The target is a Rieske (2Fe-2S) domain protein from Cyanophyceae.

Target sequence: MKENSFTNGKIPARIKTRRDFLTYTLGGTAASVAIAYLFPKVSQGREISLETLCSLYPKNSRCENYLPGSVALDKDGKQIETNALLTTAKSGIPILVKGLPDNSVDYLIIQDGPKIAEYAINPTCTHLGCTVEWDLEKNHFICPCHGSQYDSQGRVLHGPAKRSLPLLTVVVKQNQVRLVAHKPAVDPR

Starting binder: PRDDRRDEDLTPEEREERREERREEREYRRDYREIRRRTREYFPELGEDSPRFQAAFESALGLVFIEDEPGYSEEDAYRDADRILEDIRQR

Predicted starting complex, target first:
């Protein structure tokens, strides 16, 4: 009885196998293609790449020496060194970085310590796609196009935008900052 | 729709496929129940339909399914799931 009632919630009742679950959680509308790409051994065996494991679960013990995603770059295209960055970083002041293959930018979040948060903020305004900018006086991200505002964690505050800024995963390891084009498993906001 | 034919009416290949499918479904249910139980232990104050509970549960369950490889035991996978749940609890 209890086993059958677990469909109450966000996992649909049609999900009955490990493969179905992974397709549901990872694939969305492109599920069959995404699964074949991410899990090439599902139909021929069962080996999951370290890139997949460590992008989704960077703290797993098998990921200790694996660097997932793309290295974050500064404005000049130079690899960011964690130790060096933290000597000048200020808590609460986000830092714009590059490094994703699509040449997009993201904001690294600097927490008290200082330390680099395990997420970054995609600055693409959720209204119509302009790039938001950090405002030092208000401690908000402000979209220059129509004035949408977001707090320091990217939560929407007001303006025409109605959704919070998307997040991506950040892994800090081996004096590098790694940008992973996946949202965090649990939204920290 | 479900195939309701009896085993004796199936080809040997169809019987093997049915056995494998049923095995996979049993394994999914087993892992689902265990990770749900563990998630409740880490977040006893949350309703199971809450976004935080569901996110933690799905993250832990997903790890168990990704770690299905030779030489990696169920106990290893469940232990790693516990570490994920503890990390999420402390955020």
């Amino acid at each position: 009885m209890k086993e059958n009632s677990f469909t109450n919630g966000k996992i649909p009742a049609r999900i009955k196998t490990r493969r179905d679950f992974l397709t549901y959680t990872l694939g969305g509308t492109a599920a069959s293609v995404a699964i074949a790409y991410l899990f090439p051994k599902v139909s021929q065996g069962r080996e999951i790449s370290l890139e997949t494991l460590c992008s989704l679960y960077p703290k797993n013990s098998r990921c200790e020496n694996y660097l997932p995603g793309s290295v974050a770059l500064d404005k000049d295209g130079k690899q960011i060194e964690t130790n060096a960055l933290l000597t000048t970083a200020k808590s609460g002041i986000p830092i714009l970085v590059k490094g994703l293959p699509d040449n997009s930018v993201d904001y690294l979040i600097i927490q008290d310590g200082p330390k680099i948060a395990e997420y970054a903020i995609n600055p693409t305004c959720t209204h119509l796609g302009c790039t938001v900018e950090w405002d030092l006086e208000k401690n908000h991200f402000i979209c220059p196009c129509h004035g949408s505002q977001y707090d320091s964690q990217g939560r929407v505050l007001h303006g025409p935008a109605k959704r919070s800024l998307p997040l991506l995963t950040v892994v800090v390891k081996q004096n590098q900052v790694r940008l992973v084009a996946h949202k965090p498993a649990v939204d920290p906001r | 729709p479900r195939d309701d034919r009896r085993d004796e009416d199936l080809t040997p290949e169809e019987r093997e496929e049915r056995r494998e499918e049923r095995r996979e479904e049993r394994e999914y249910r087993r892992d689902y129940r265990e990770i749900r139980r563990r998630t409740r232990e880490y977040f006893p104050e949350l309703g199971e339909d809450s976004p935080r509970f569901q996110a933690a549960f799905e993250s832990a369950l997903g790890l168990v399914f990704i770690e299905d490889e030779p030489g990696y035991s169920e106990e290893d996978a469940y232990r790693d799931a516990d570490r994920i749940l503890e990390d999420i609890r402390q955020r």

All structures and outcomes here come from comparing computed models of the complex, not from measurement.

## Step 1: D76E+I84N

Both substitutions lie in binder helix 3, where D76 has no lasting target contact and I84 rests against target Y57. Predicted affinity rises, and the pair is carried forward. E76 also lacks a steady partner, N84 only grazes Y57, and binder I66 loses target L53. These contacts do not explain the gain, and neither substitution can be credited alone.

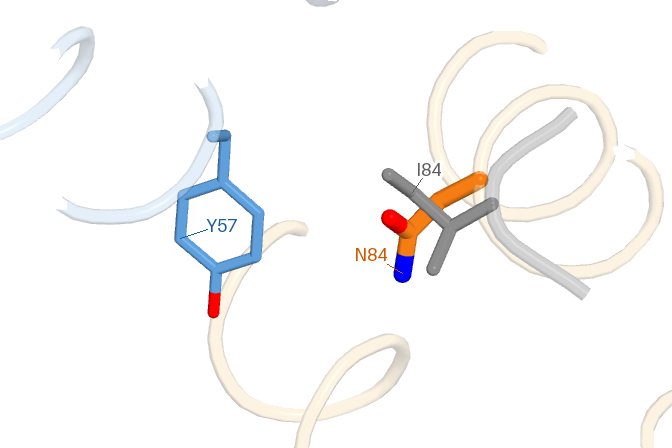
I84N beside target Y57, with the old side chain gray, the new one orange and target residues blue. In every panel, a dashed line is a polar contact in that particular model; some don't hold up in repeat predictions, and the text doesn't count them.

## Step 2: L63I

In helix 2, L63 leans on target Y57 and shares a backbone hydrogen bond with it. Isoleucine is predicted to weaken binding greatly. The model cannot place this binder reliably; perhaps branching so near the backbone strains the helix or crowds Y57.

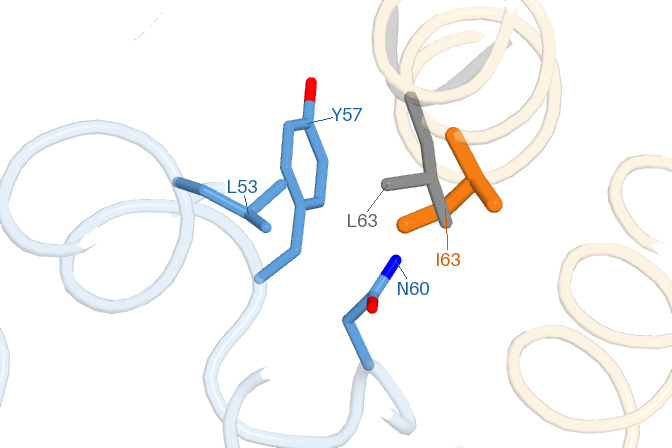
L63I with target L53, Y57 and N60.

## Step 3: L61F+D80S

L61 in helix 2 touches target F21, while D80 in helix 3 hydrogen-bonds to target N60. By the model, this variant is far less likely to bind. No dependable pose emerges, so the bulkier ring, the missing carboxylate or both could be responsible.

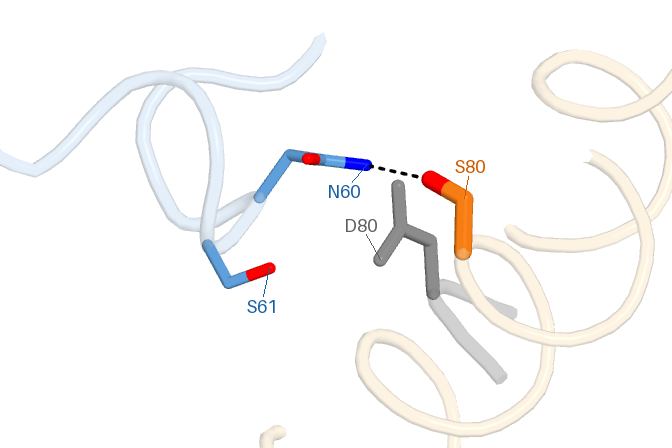
D80S with target N60 and S61.

## Step 4: E67L

E67, in helix 2, hydrogen-bonds to target N60 and forms a salt bridge with target R62. Leucine is expected to enhance affinity and joins the running best. It gives up both polar bonds but still lies against R62 and now reaches target L53. Covering that nonpolar surface probably outweighs an ion pair, although contacts elsewhere also change, including losses at target F6.

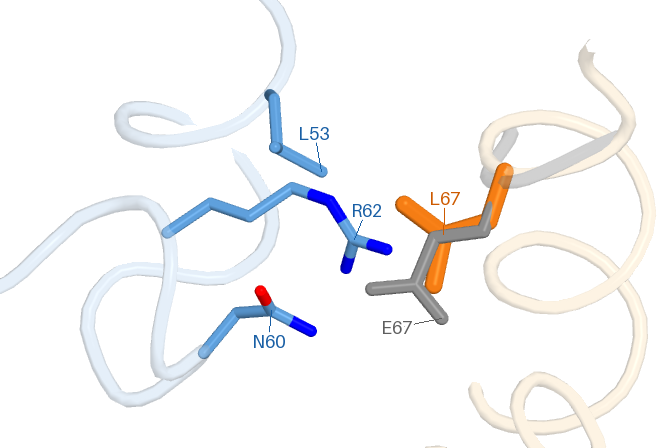
E67L among target L53, N60 and R62.

## Step 5: P70L

P70, at the end of helix 2, makes no consistent target contact in the running best. Leucine is predicted to strengthen binding and is kept. It nestles against target I48, S49 and L53, and binder E69 also picks up I48. The likely benefit is a larger hydrophobic patch, continuing the one formed by binder I66 and L67.

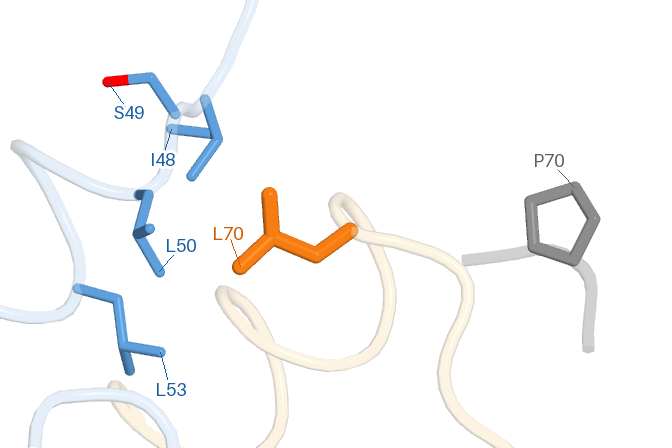
P70L near target I48, S49, L50 and L53, with the old binder overlaid on the new pose.

## Step 6: D80R

Binder D80 now has a salt bridge to target R62 as well as its hydrogen bond to target N60. With arginine, predicted affinity falls sharply. The binder shifts, R80 merely brushes target E47, and binder S59 and L63 lose their backbone hydrogen bonds to target Y57. A positive charge facing R62 plausibly turns attraction into repulsion.

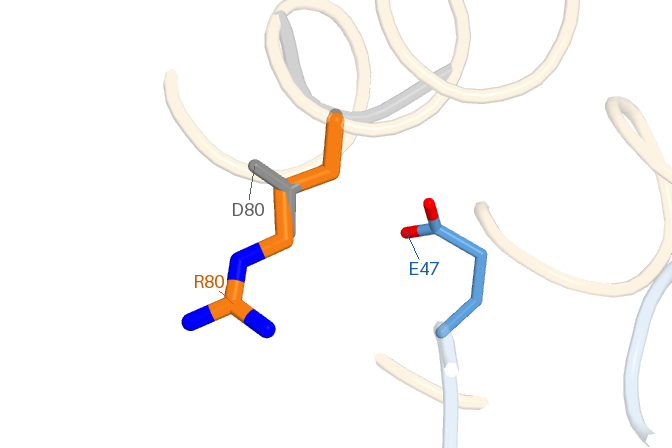
D80R and target E47, with the old binder overlaid on the new pose.

## Step 7: Y28F

Y28, in helix 1, lies across target I15, K16, T17 and F21. Predicted affinity hardly moves, so tyrosine stays. Phenylalanine holds the same partners and adds target F6, suggesting that the ring matters more than the hydroxyl.

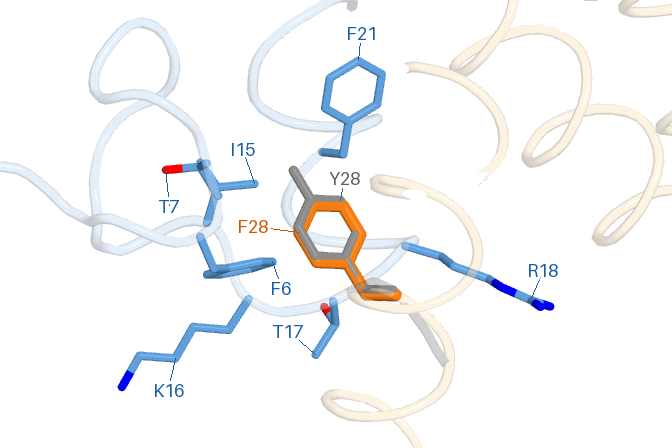
Y28F amid target F6, I15, K16, T17 and F21.

## Step 8: E25Q

Also in helix 1, E25 sits against target K16. Glutamine leaves predicted binding much the same and is not retained. It still touches K16, while binder Y28 gains target F6 and a hydrogen bond to target N8. The negative charge seems dispensable despite the nearby lysine.

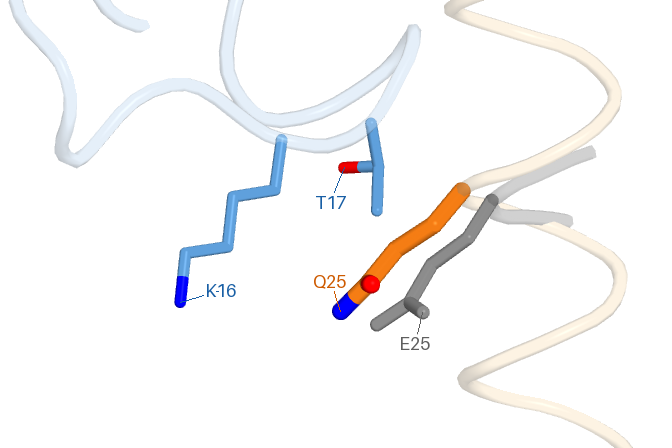
E25Q beside target K16 and T17.

## Step 9: S59L+F65L

In helix 2, S59 has a backbone hydrogen bond to target Y57, and F65 covers target R18, F21 and L22. Together the substitutions are predicted to impair binding. L59 keeps the bond and adds packing against target Y57 and A185, and L65 retains the ring's partners. However, binder N84 and I88 lose target Y57 and V186, respectively. The larger residue at 59 may displace helix 3, but the two effects cannot be separated.

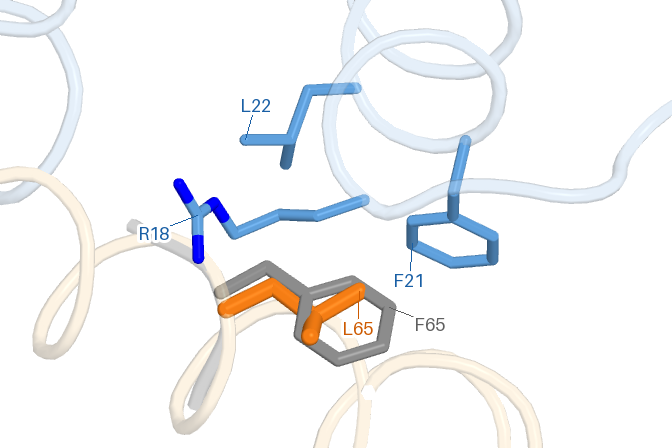
F65L against target R18, F21 and L22.

## Step 10: F65K+E69W

Binder F65 contacts target R18, F21 and L22, and E69, a turn further along, touches target I48. The pair is expected to reduce affinity severely. In a shifted pose, K65 has no stable partner, W69 takes over R18 and L22, and binder Y28 and L61 both leave F21. Putting a charge on a largely nonpolar patch beside an arginine is a plausible cause, though the bulky tryptophan may contribute.

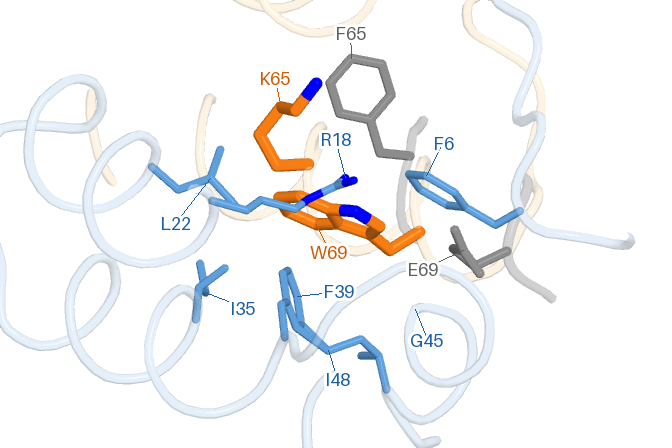
F65K+E69W with target residues including R18, L22 and I48.

## Step 11: L61R

Binder L61 rests on target F21. The arginine variant is about as likely to bind, by the model, and the running best stands. R61 still meets F21, presumably because its flexible hydrocarbon stem can stand in for leucine.

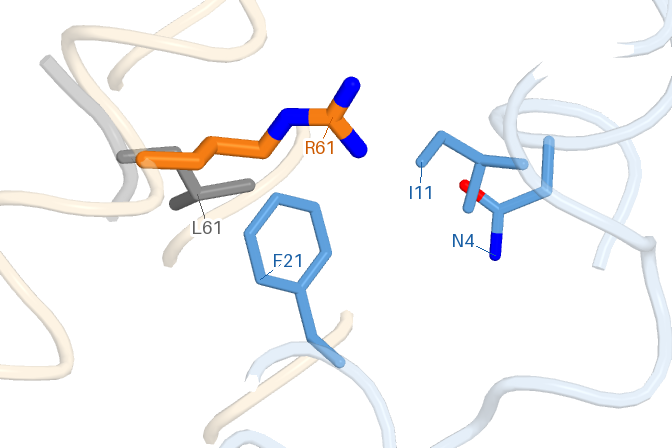
L61R with target N4, I11 and F21.

## Step 12: E58M

E58, in helix 2, lies against target I11 and F21. Predicted affinity falls with methionine. M58 keeps both contacts and adds target F6, but binder I66 loses target L22 and binder I88 loses target V186. The local gain may come at the cost of seating elsewhere.

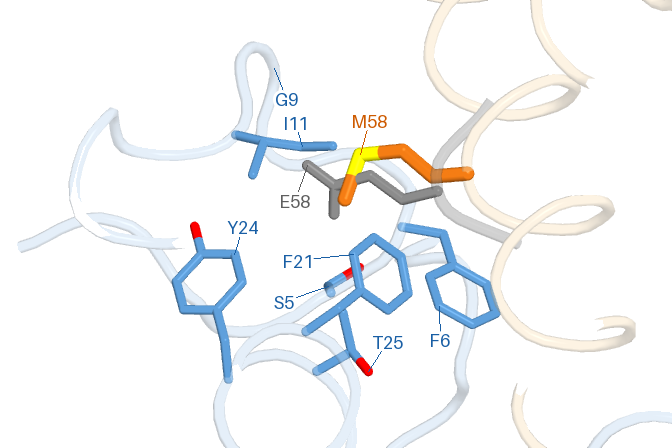
E58M with target residues including F6, I11 and F21.

## Step 13: L63Q

Binder L63 engages target Y57 through packing and a backbone hydrogen bond. Glutamine makes no appreciable difference to predicted affinity, and leucine remains. Q63 preserves both interactions and hydrogen-bonds to target N60; binder E76 gains a salt bridge to target R62, while binder N84 leaves Y57. Since a polar residue is tolerated, isoleucine's problem was probably shape.

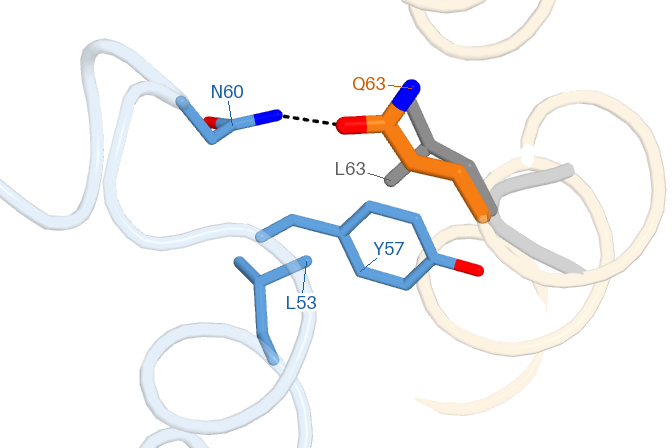
L63Q with target L53, Y57 and N60.

## Step 14: F65I

The ring of binder F65 spans target R18, F21 and L22. Modelled binding is essentially unchanged with isoleucine, which is not adopted. I65 reaches the same residues, so this site does not appear to require an aromatic side chain.

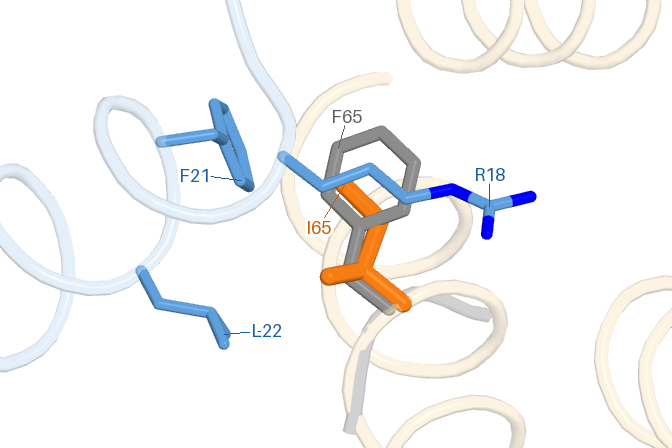
F65I against target R18, F21 and L22.

## Step 15: L61Y

Binder L61 has target F21 as its partner. Tyrosine is predicted to weaken binding. Y61 touches target R18 as well as F21, but binder F65 loses F21, binder E58 loses target I11, and binder N84 loses target Y57. A rigid ring probably crowds its neighbours where leucine and arginine fit.

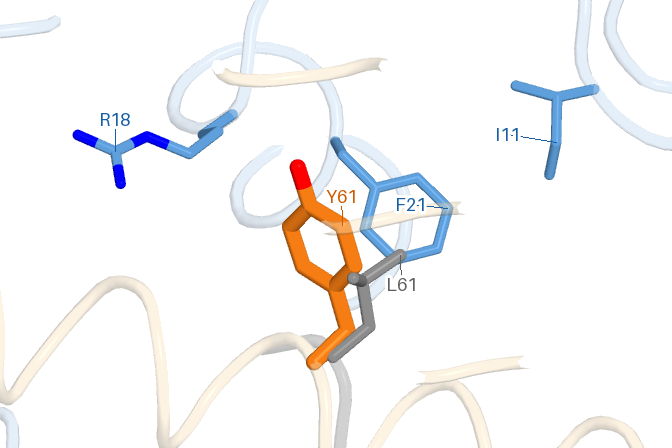
L61Y with target I11, R18 and F21.

## The overall best

The best design is the one from step 5, carrying E67L+P70L+D76E+I84N. By the model, it is far more likely to bind than the start, and its interface is predicted with confidence.

Final binder: PRDDRRDEDLTPEEREERREERREEREYRRDYREIRRRTREYFPELGEDSPRFQAAFESALGLVFILDELGYSEEEAYRDADRNLEDIRQR

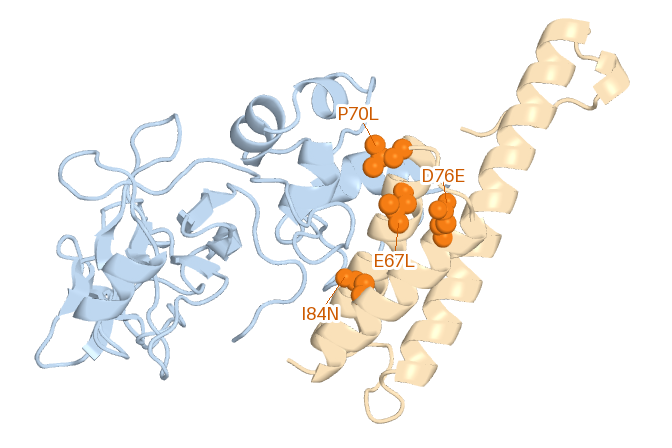
The final complex, with the target pale blue, the binder pale orange and side chains that differ from the start as orange spheres.

## What this target wants

The predictions favor an interface built on binder helix 2, with leucines at 67 and 70 joining I66 over target I48 and L53. They also favor keeping D80 opposite target N60 and R62, and the backbone hydrogen bonds from binder 59 and 63 to target Y57. Binder E76 and N84 are supported only as a pair.

Around target F21, the models accept tyrosine or phenylalanine at binder 28, leucine or arginine at 61, and phenylalanine or isoleucine at 65. Binder 63 takes leucine or glutamine, neither branched next to the backbone.

They disfavor arginine at 80, isoleucine at 63, tyrosine at 61 and methionine at 58, along with the pairs L61F+D80S, S59L+F65L and F65K+E69W. Added hydrophobic surface appears to pay near target L53, whereas the patch around target F21 seems best left with the packing it has.